# Antibody Fv variants against a RelE/ParE family toxin

The starting design was an antibody Fv seated against a type II toxin-antitoxin system RelE/ParE family toxin from Micrococcales. All structures and binding outcomes here were computed, not measured.

Target: MSALSWREHPAAREEYLDALAWYDDQEAGLGDRLGDDLDNGVDFIREWPDSAPLYRGRQRIPRLRRKGTDVFPYGIIYFVRDDEVIVVAYAHERRRPGYWRKRLKDL

Starting design: VH: EVQLVESGGGLVQPGGSLRLSCAASGFDVDDYLIHWVRQAPGKGLEWVAYIRRDIDVTYYADSVKGRFTISADTSKNTAYLQMNSLRAEDTAVYYCAREPIEEYGYNAYFDYWGQGTLVTVSS VL: DIQMTQSPSSLSASVGDRVTITCRASQSIGNLLAWYQQKPGKAPKLLIYSASTLASGVPSRFSGSRSGTDFTLTISSLQPEDFATYYCQQYDVYRSITFGQGTKVEIK

Structure prediction before any mutation:
Amino acid sequence: MSALSWREHPAAREEYLDALAWYDDQEAGLGDRLGDDLDNGVDFIREWPDSAPLYRGRQRIPRLRRKGTDVFPYGIIYFVRDDEVIVVAYAHERRRPGYWRKRLKDL
Amino acid sequence: EVQLVESGGGLVQPGGSLRLSCAASGFDVDDYLIHWVRQAPGKGLEWVAYIRRDIDVTYYADSVKGRFTISADTSKNTAYLQMNSLRAEDTAVYYCAREPIEEYGYNAYFDYWGQGTLVTVSS
Amino acid sequence: DIQMTQSPSSLSASVGDRVTITCRASQSIGNLLAWYQQKPGKAPKLLIYSASTLASGVPSRFSGSRSGTDFTLTISSLQPEDFATYYCQQYDVYRSITFGQGTKVEIK
Repeated sequence: MSALSWREHPAAREEYLDALAWYDDQEAGLGDRLGDDLDNGVDFIREWPDSAPLYRGRQRIPRLRRKGTDVFPYGIIYFVRDDEVIVVAYAHERRRPGYWRKRLKDL
Repeated sequence: EVQLVESGGGLVQPGGSLRLSCAASGFDVDDYLIHWVRQAPGKGLEWVAYIRRDIDVTYYADSVKGRFTISADTSKNTAYLQMNSLRAEDTAVYYCAREPIEEYGYNAYFDYWGQGTLVTVSS
Repeated sequence: DIQMTQSPSSLSASVGDRVTITCRASQSIGNLLAWYQQKPGKAPKLLIYSASTLASGVPSRFSGSRSGTDFTLTISSLQPEDFATYYCQQYDVYRSITFGQGTKVEIK
């Protein structure tokens, strides 16, 4: 009954931090709220790694899933390997489909 | 070359149903967000719904939530608005509209609009 | 929910006049505001996005600006073809999209 370990691609970490900064620039405190929404999403994935829908795009290997955030327009793109959650992207809903695909080569 | 053409409007009684179509050309509906925006006669614009099909995301205005369903068919490059339990206040010209691709995705605005199709809900 | 208060609801002006239309957001929306022009029987046409960026093909007499939660569309020298209804449109940072109620510009 333990959550899986996890890690994230360096570019996903970078976009996480950039997104929090952008939202704080719109209204102070929004970045923290986005961070909570994303962190809660990761926590959910770590406990229930197979419950999120499969990503339906053209990328077939690895088997990717997307967990949508509760409040903000984001999805967490991830897969599981060797009982570890690997976060590929924190993707805004309006970004170009599959923009994170090249990150898979580093993982 | 980008074009959106709405169809399927008409006269319908309260409680009835209607399906609107938005045929796209010059771009792939799978790659963009498609919106429906309506305008009651003599009134302003009201956003209705959007779809991002490749990730199965849909969103609805509170005024239509539970009654309207937005969908898309990639083989026909067409978006749809299924309208059920129609009310008199749903009477409007219905436009479909497209967002441009944004590098970071933070903004939403509509660069291409269809001509609109009139829906009249009247007994 | 964010409310957009657009003013005035209508105005009359002469060709050559400087015309100003205002939208006020009920909370901060950053620069996430667009302006549209709509002529009778036609679909809206995008004029300005991101508060101040002129859309392709839009004449330079149109401009947009922001001061806090107040947004302004300015037509520096009104032309006969500018007779129309103008709408602002916001996108909140969550997902909602709201239009102002519109401003009808009539030529005296």

Numbering is sequential along each chain. Binder residues carry VH or VL, and unprefixed residues are the target's.

CDR-H2 and CDR-H3 gripped the charged E93–P97 loop, with VH Y106 reaching helical W22 and Y23. CDR-L3 covered Y23, L30, R33 and the V71–P73 loop. Each variant was made from, and compared with, the best design so far.

## VH I55N + VH D56G + VL Y94T

In CDR-H2, VH I55 lay against Y55 and R66, while VH D56 had no stable contact. VL Y94 touched V71 and F72 and hydrogen-bonded to R33. The replacements impaired predicted binding. VH N55 kept both neighbours, but VL T94 reached only V71, so losing the ring may have contributed.

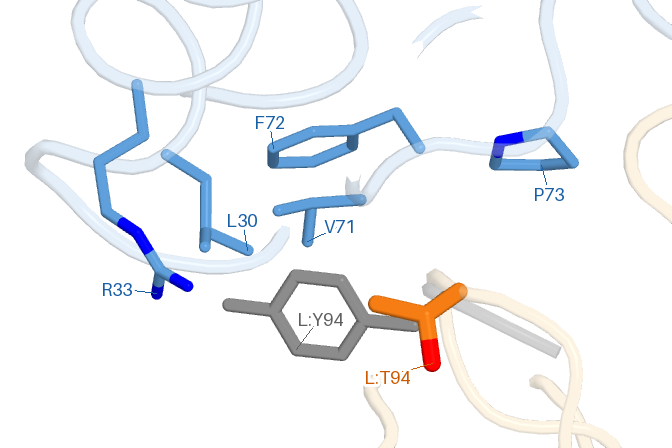
VL Y94T beside target R33, V71 and F72, with the old side chain gray, the new one orange and target residues blue. These views use one predicted model apiece and draw its polar contacts as dashes; the description keeps to bonds found in a majority of the models.

## VH D56G + VH I101D + VL Y91S

VH D56 had no lasting partner, VH I101 in CDR-H3 rested on R96, and VL Y91 hydrogen-bonded to R94. This variant was predicted to bind far worse. It could not be placed reliably, leaving the cause unclear.

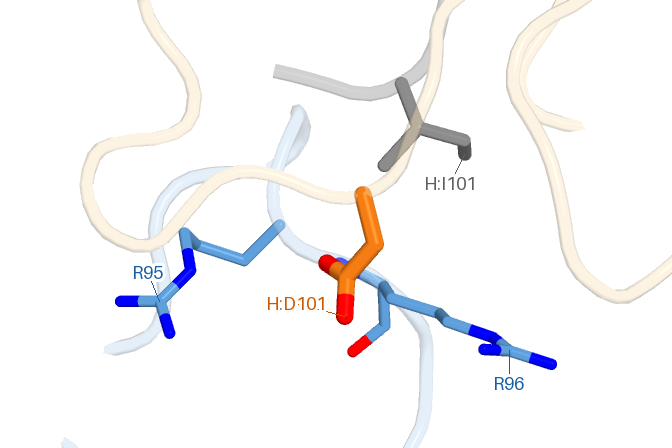
VH I101D beside target R95 and R96.

## VH Y106V + VH N107M + VL R95L

VH Y106 contacted W22, Y23 and H92, and VH N107 grazed R94. VL R95 salt-bridged E93, lay against P73 and hydrogen-bonded to the V71 and F72 backbone. Predicted affinity fell sharply. No dependable model emerged, though leucine could not supply arginine's polar bonds.

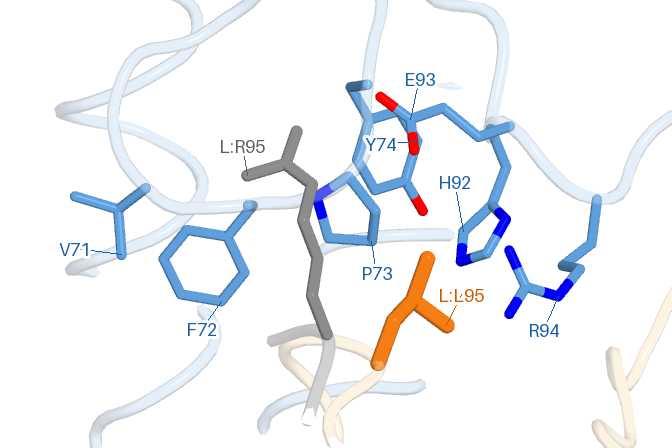
VL R95L beside target V71, F72, P73 and E93.

## VH Y104H

VH Y104, in CDR-H3, only brushed H92 and R95. Histidine appeared to boost computed binding and was carried forward. It was equally peripheral, and VL Y91 lost its hold on R94, so the contacts do not explain the gain.

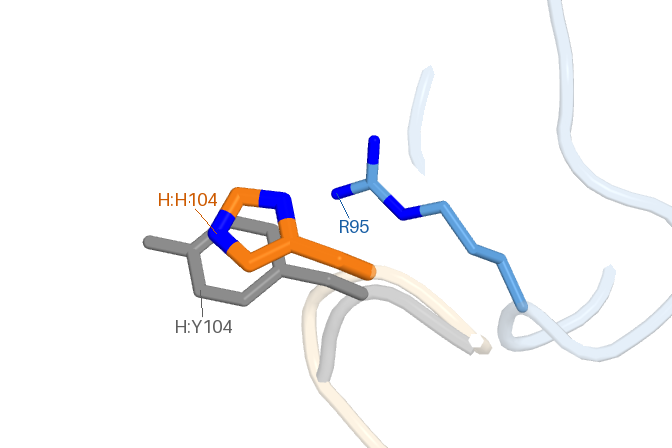
VH Y104H beside target R95.

## VL Y94F

VL Y94 hydrogen-bonded to R33 and lay against V71 and F72. Phenylalanine conferred essentially no change in predicted binding, and tyrosine stayed. The hydrogen bond disappeared while the V71 and F72 contacts survived, suggesting that the ring mattered more than its hydroxyl.

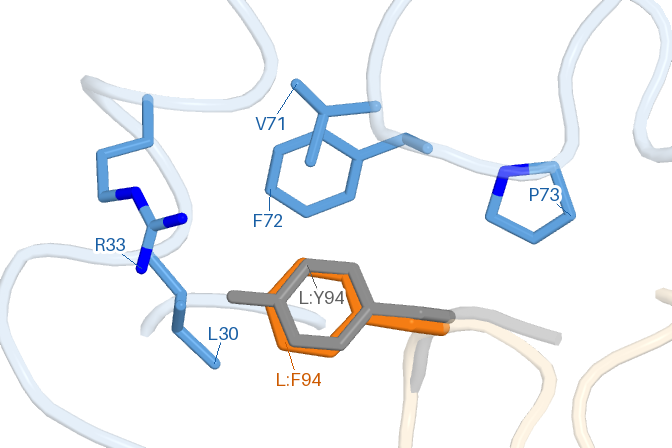
VL Y94F beside target R33, V71 and F72.

## VH I101H + VH E102D + VL S96L

VH I101 rested on R96, VH E102 skimmed R94 and R95, and VL S96 had no stable contact. With these replacements the modelled complex was tighter, and all were kept. VH H101 added a hydrogen bond to R96, which isoleucine's side chain cannot make, and VH D54 gained a backbone bond with R56. Either might have helped.

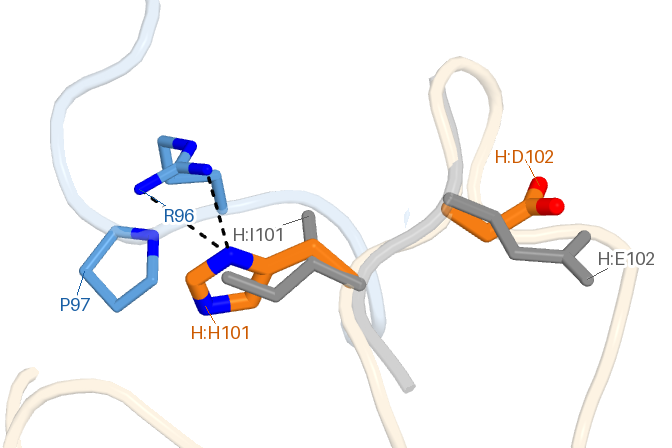
VH I101H + VH E102D beside target R96 and P97.

## VH D54Y + VH H101G + VH H104K

VH D54 bonded to Y55 and the R56 backbone and touched P97. VH H101 held R96, while VH H104 remained peripheral. The changes severely impaired predicted binding. VH Y54 reached R101, but VH G101 gave up R96, and VH K104 brought positive charge near R95. The latter two effects may have outweighed the new contact.

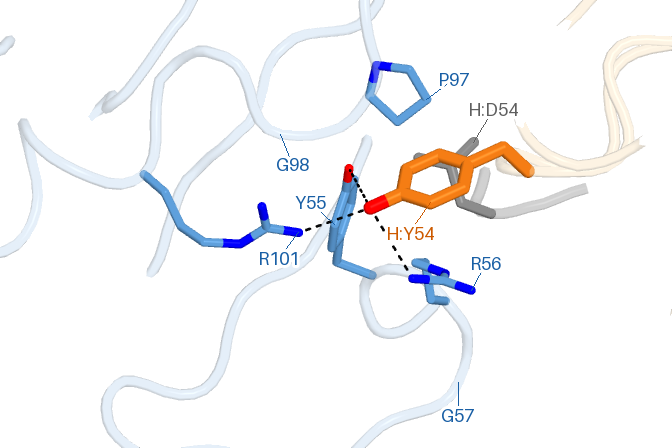
VH D54Y beside target Y55, R56, P97 and R101.

## VH L33N + VH D102V + VL R95K

VH L33, in CDR-H1, leaned on R94, which VH D102 grazed. VL R95 bonded to E93 and the F72 backbone. The variant was expected to bind worse. VH V102 gained a backbone bond with R94, but VH N33 hardly reached it, and VL K95 retained only P73. Lysine apparently could not replace arginine's branched hydrogen-bonding group.

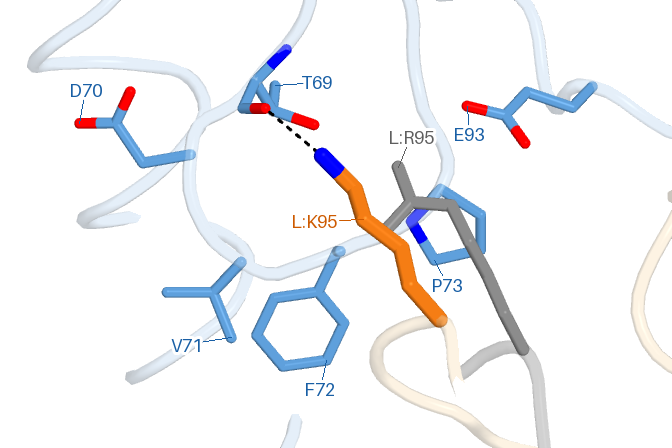
VL R95K beside target F72, P73 and E93.

## VH R52L + VH H104Y + VL Y94P

VH R52, in CDR-H2, hydrogen-bonded to the backbone of E93 and R95. VH H104 sat at the margin, and VL Y94 contacted R33, V71 and F72. Predicted affinity weakened greatly, with no trustworthy placement. Removing backbone bonds and a ring while undoing an earlier gain offered several possible causes.

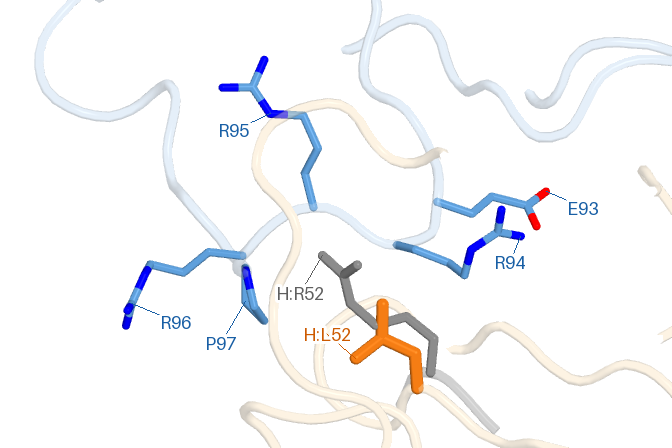
VH R52L beside target E93–P97, with the variant laid onto the earlier design's pose.

## VH R53G + VH D56S + VH E99D

VH R53 sat near the like-charged R56, which VH D56 now salt-bridged. VH E99 paired with R94. The set appeared to boost computed binding and was carried forward. VH G53 bonded to R56 through its backbone, VH D99 kept the R94 salt bridge, and VH D102 gained a backbone bond to R94. Relieving repulsion may have outweighed losing the bridge to R56.

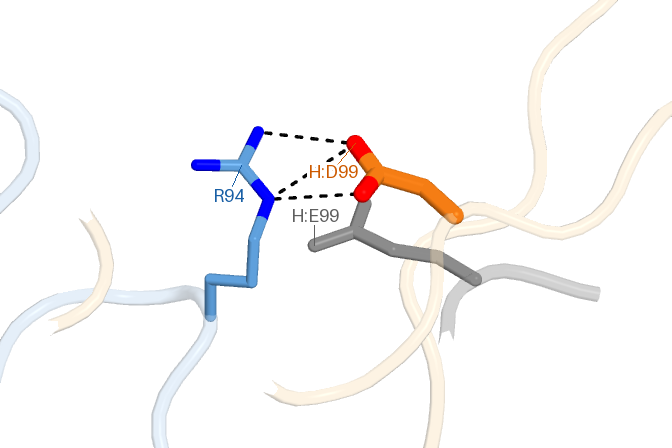
VH E99D beside target R94.

## VH G53D + VH Y106K + VH N107Q

VH G53 and VH N107 bonded through their backbones to R56 and R94 respectively, and VH Y106 lay against W22. The replacements conferred greatly diminished predicted binding. VH D53 added a salt bridge to R56 and VH K106 still touched W22, but VH D102 and VH G105 lost their bonds to R94. Replacing the ring may have unsettled CDR-H3.

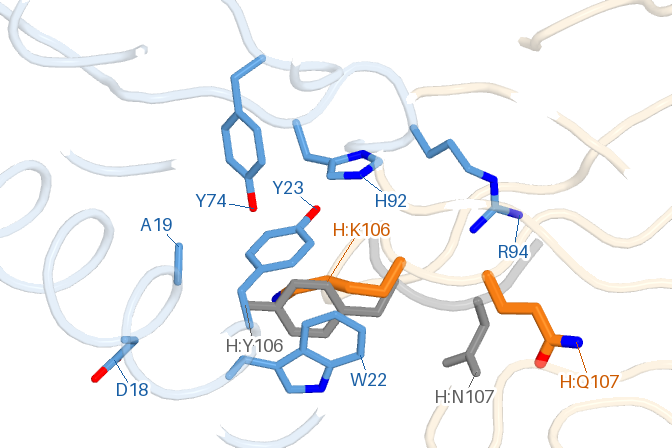
VH Y106K + VH N107Q beside target W22, Y23, H92 and R94.

## VH D54Q + VH V57W + VH G105E

In CDR-H2, VH D54 touched R56 and VH V57 touched E93. The VH G105 backbone bonded to H92 and R94. The complex was predicted to be much weaker. Its geometry was unresolved, though larger side chains might have crowded these close approaches.

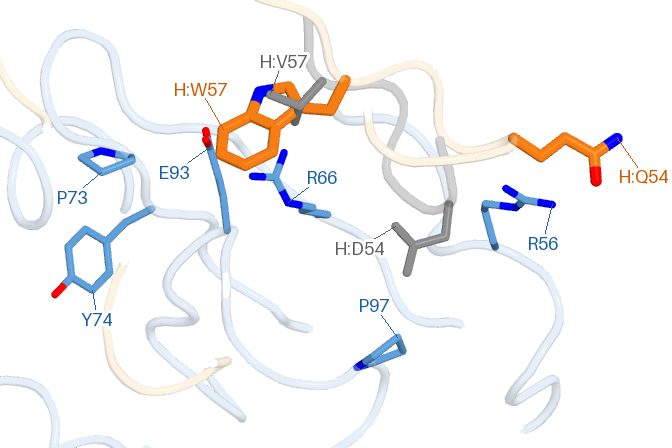
VH V57W + VH D54Q beside target R56, R66 and E93, with the variant laid onto the earlier design's pose.

## VH D31Q + VL Y91E + VL R95G

VH D31 contacted P97, VL Y91 again touched R94, and VL R95 bridged E93 and the V71–P73 loop. The changes badly impaired predicted binding. All the new residues made only glancing contact, and VL E91 formed no salt bridge with R94. Losing the arginine's network probably contributed.

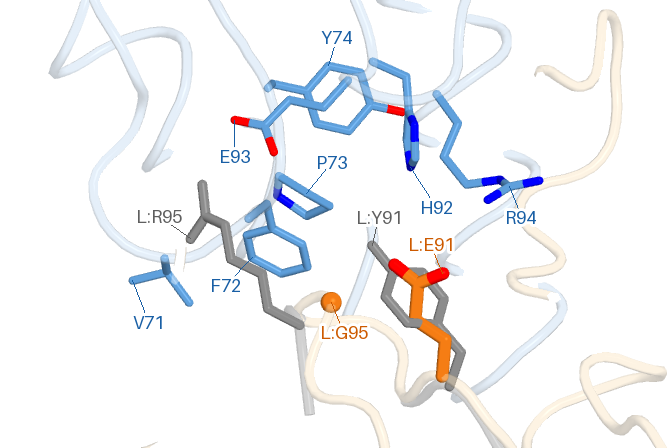
VL R95G + VL Y91E beside target P73, E93 and R94.

## VH E103P + VH Y109R + VL Y91Q

The VH E103 backbone bonded to R95, VH Y109 had no stable contact, and VL Y91 rested on R94. This variant was expected to bind better and was kept. VH P103 preserved the backbone bond, perhaps stiffening CDR-H3, while VL Q91 hydrogen-bonded to R94. VH R109 had no lasting target partner. Their separate contributions were unknown.

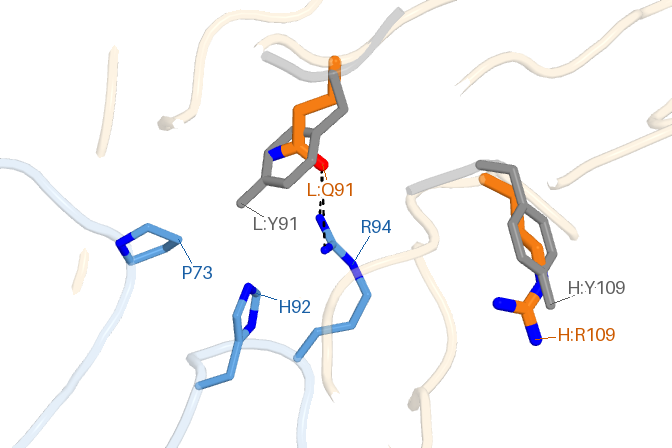
VL Y91Q + VH Y109R near target H92 and R94.

## VH V57A + VL L32S + VL Q91Y

VH V57 touched E93, VL L32 in CDR-L1 lay against W22, and VL Q91 bonded to R94. Predicted affinity weakened. VH A57 scarcely reached E93, and neither VL replacement held a stable contact, suggesting a cost from lost hydrophobic cover, the lost hydrogen bond or both.

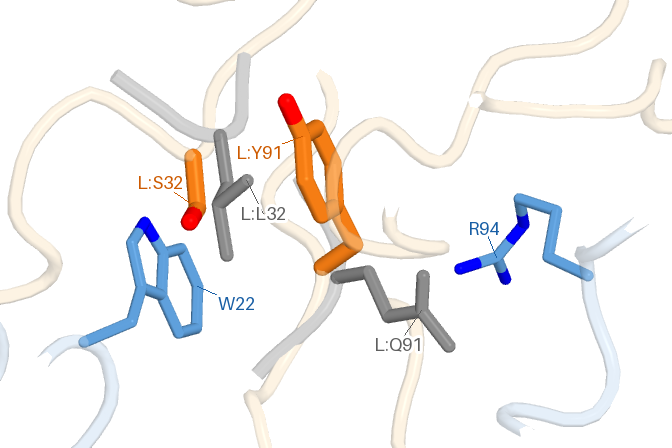
VL Q91Y + VL L32S beside target W22 and R94.

## VH D102Y + VH P103D + VL R95L

VH D102 and VH P103 made backbone bonds to R94 and R95, while VL R95 held E93 and the V71–P73 loop. The set appeared to compromise computed binding severely. Those backbone bonds vanished, as did those of VH G105, and VL L95 kept only P73. Nonpolar contact evidently could not replace the polar network.

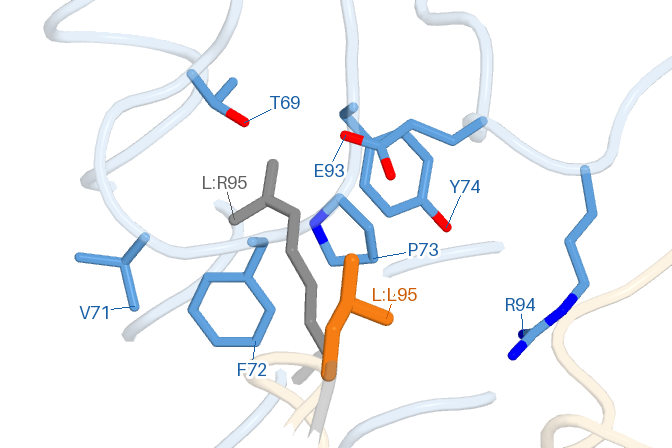
VL R95L beside target V71, F72, P73 and E93.

## The final design and what the target wants

The best design overall came from VH E103P + VH Y109R + VL Y91Q, added to the previously retained VH R53G + D56S + E99D + I101H + E102D + Y104H and VL S96L. It was predicted to bind far better than the start, with a confidently modelled interface.

Final design: VH: EVQLVESGGGLVQPGGSLRLSCAASGFDVDDYLIHWVRQAPGKGLEWVAYIRGDISVTYYADSVKGRFTISADTSKNTAYLQMNSLRAEDTAVYYCARDPHDPHGYNARFDYWGQGTLVTVSS VL: DIQMTQSPSSLSASVGDRVTITCRASQSIGNLLAWYQQKPGKAPKLLIYSASTLASGVPSRFSGSRSGTDFTLTISSLQPEDFATYYCQQQDVYRLITFGQGTKVEIK

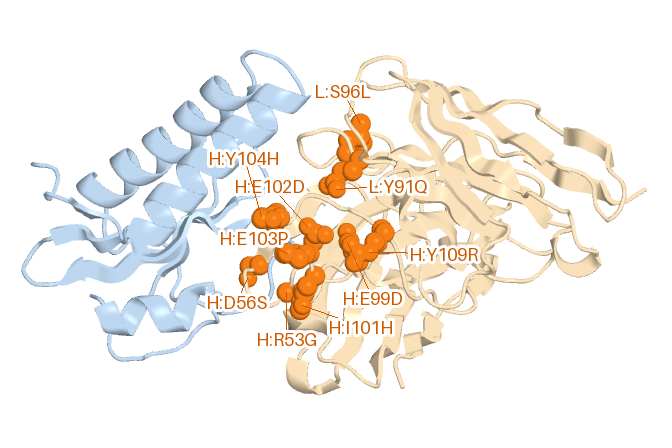
The whole final complex, with the target pale blue, the binder pale orange and side chains that differ from the start as orange spheres.

The predictions favor surrounding R94 with an acid at VH 99, a hydrogen-bonding glutamine at VL 91 and leucine at VH 33. Backbone bonds from VH D102, P103 and G105 secure the H92–R95 stretch, with VH H101 against R96 and histidine preferred over tyrosine at VH 104. VH Y50 and VH R52 supply further hydrogen bonds around E93. Every variant replacing VL R95 fared worse, even with lysine, which points to arginine for spanning E93 and the V71–F72 backbone.

The nonpolar patches appear to want rings at VH 106 and VL 94, where the hydroxyl of the latter was dispensable, and leucine at VL 32 against W22. The predictions argue against positive charge beside R56, bulk at VH 57 or VH 105, and trading away backbone bonds for an extra salt bridge. Most replacements were tested in groups, so these individual preferences remain largely inferences.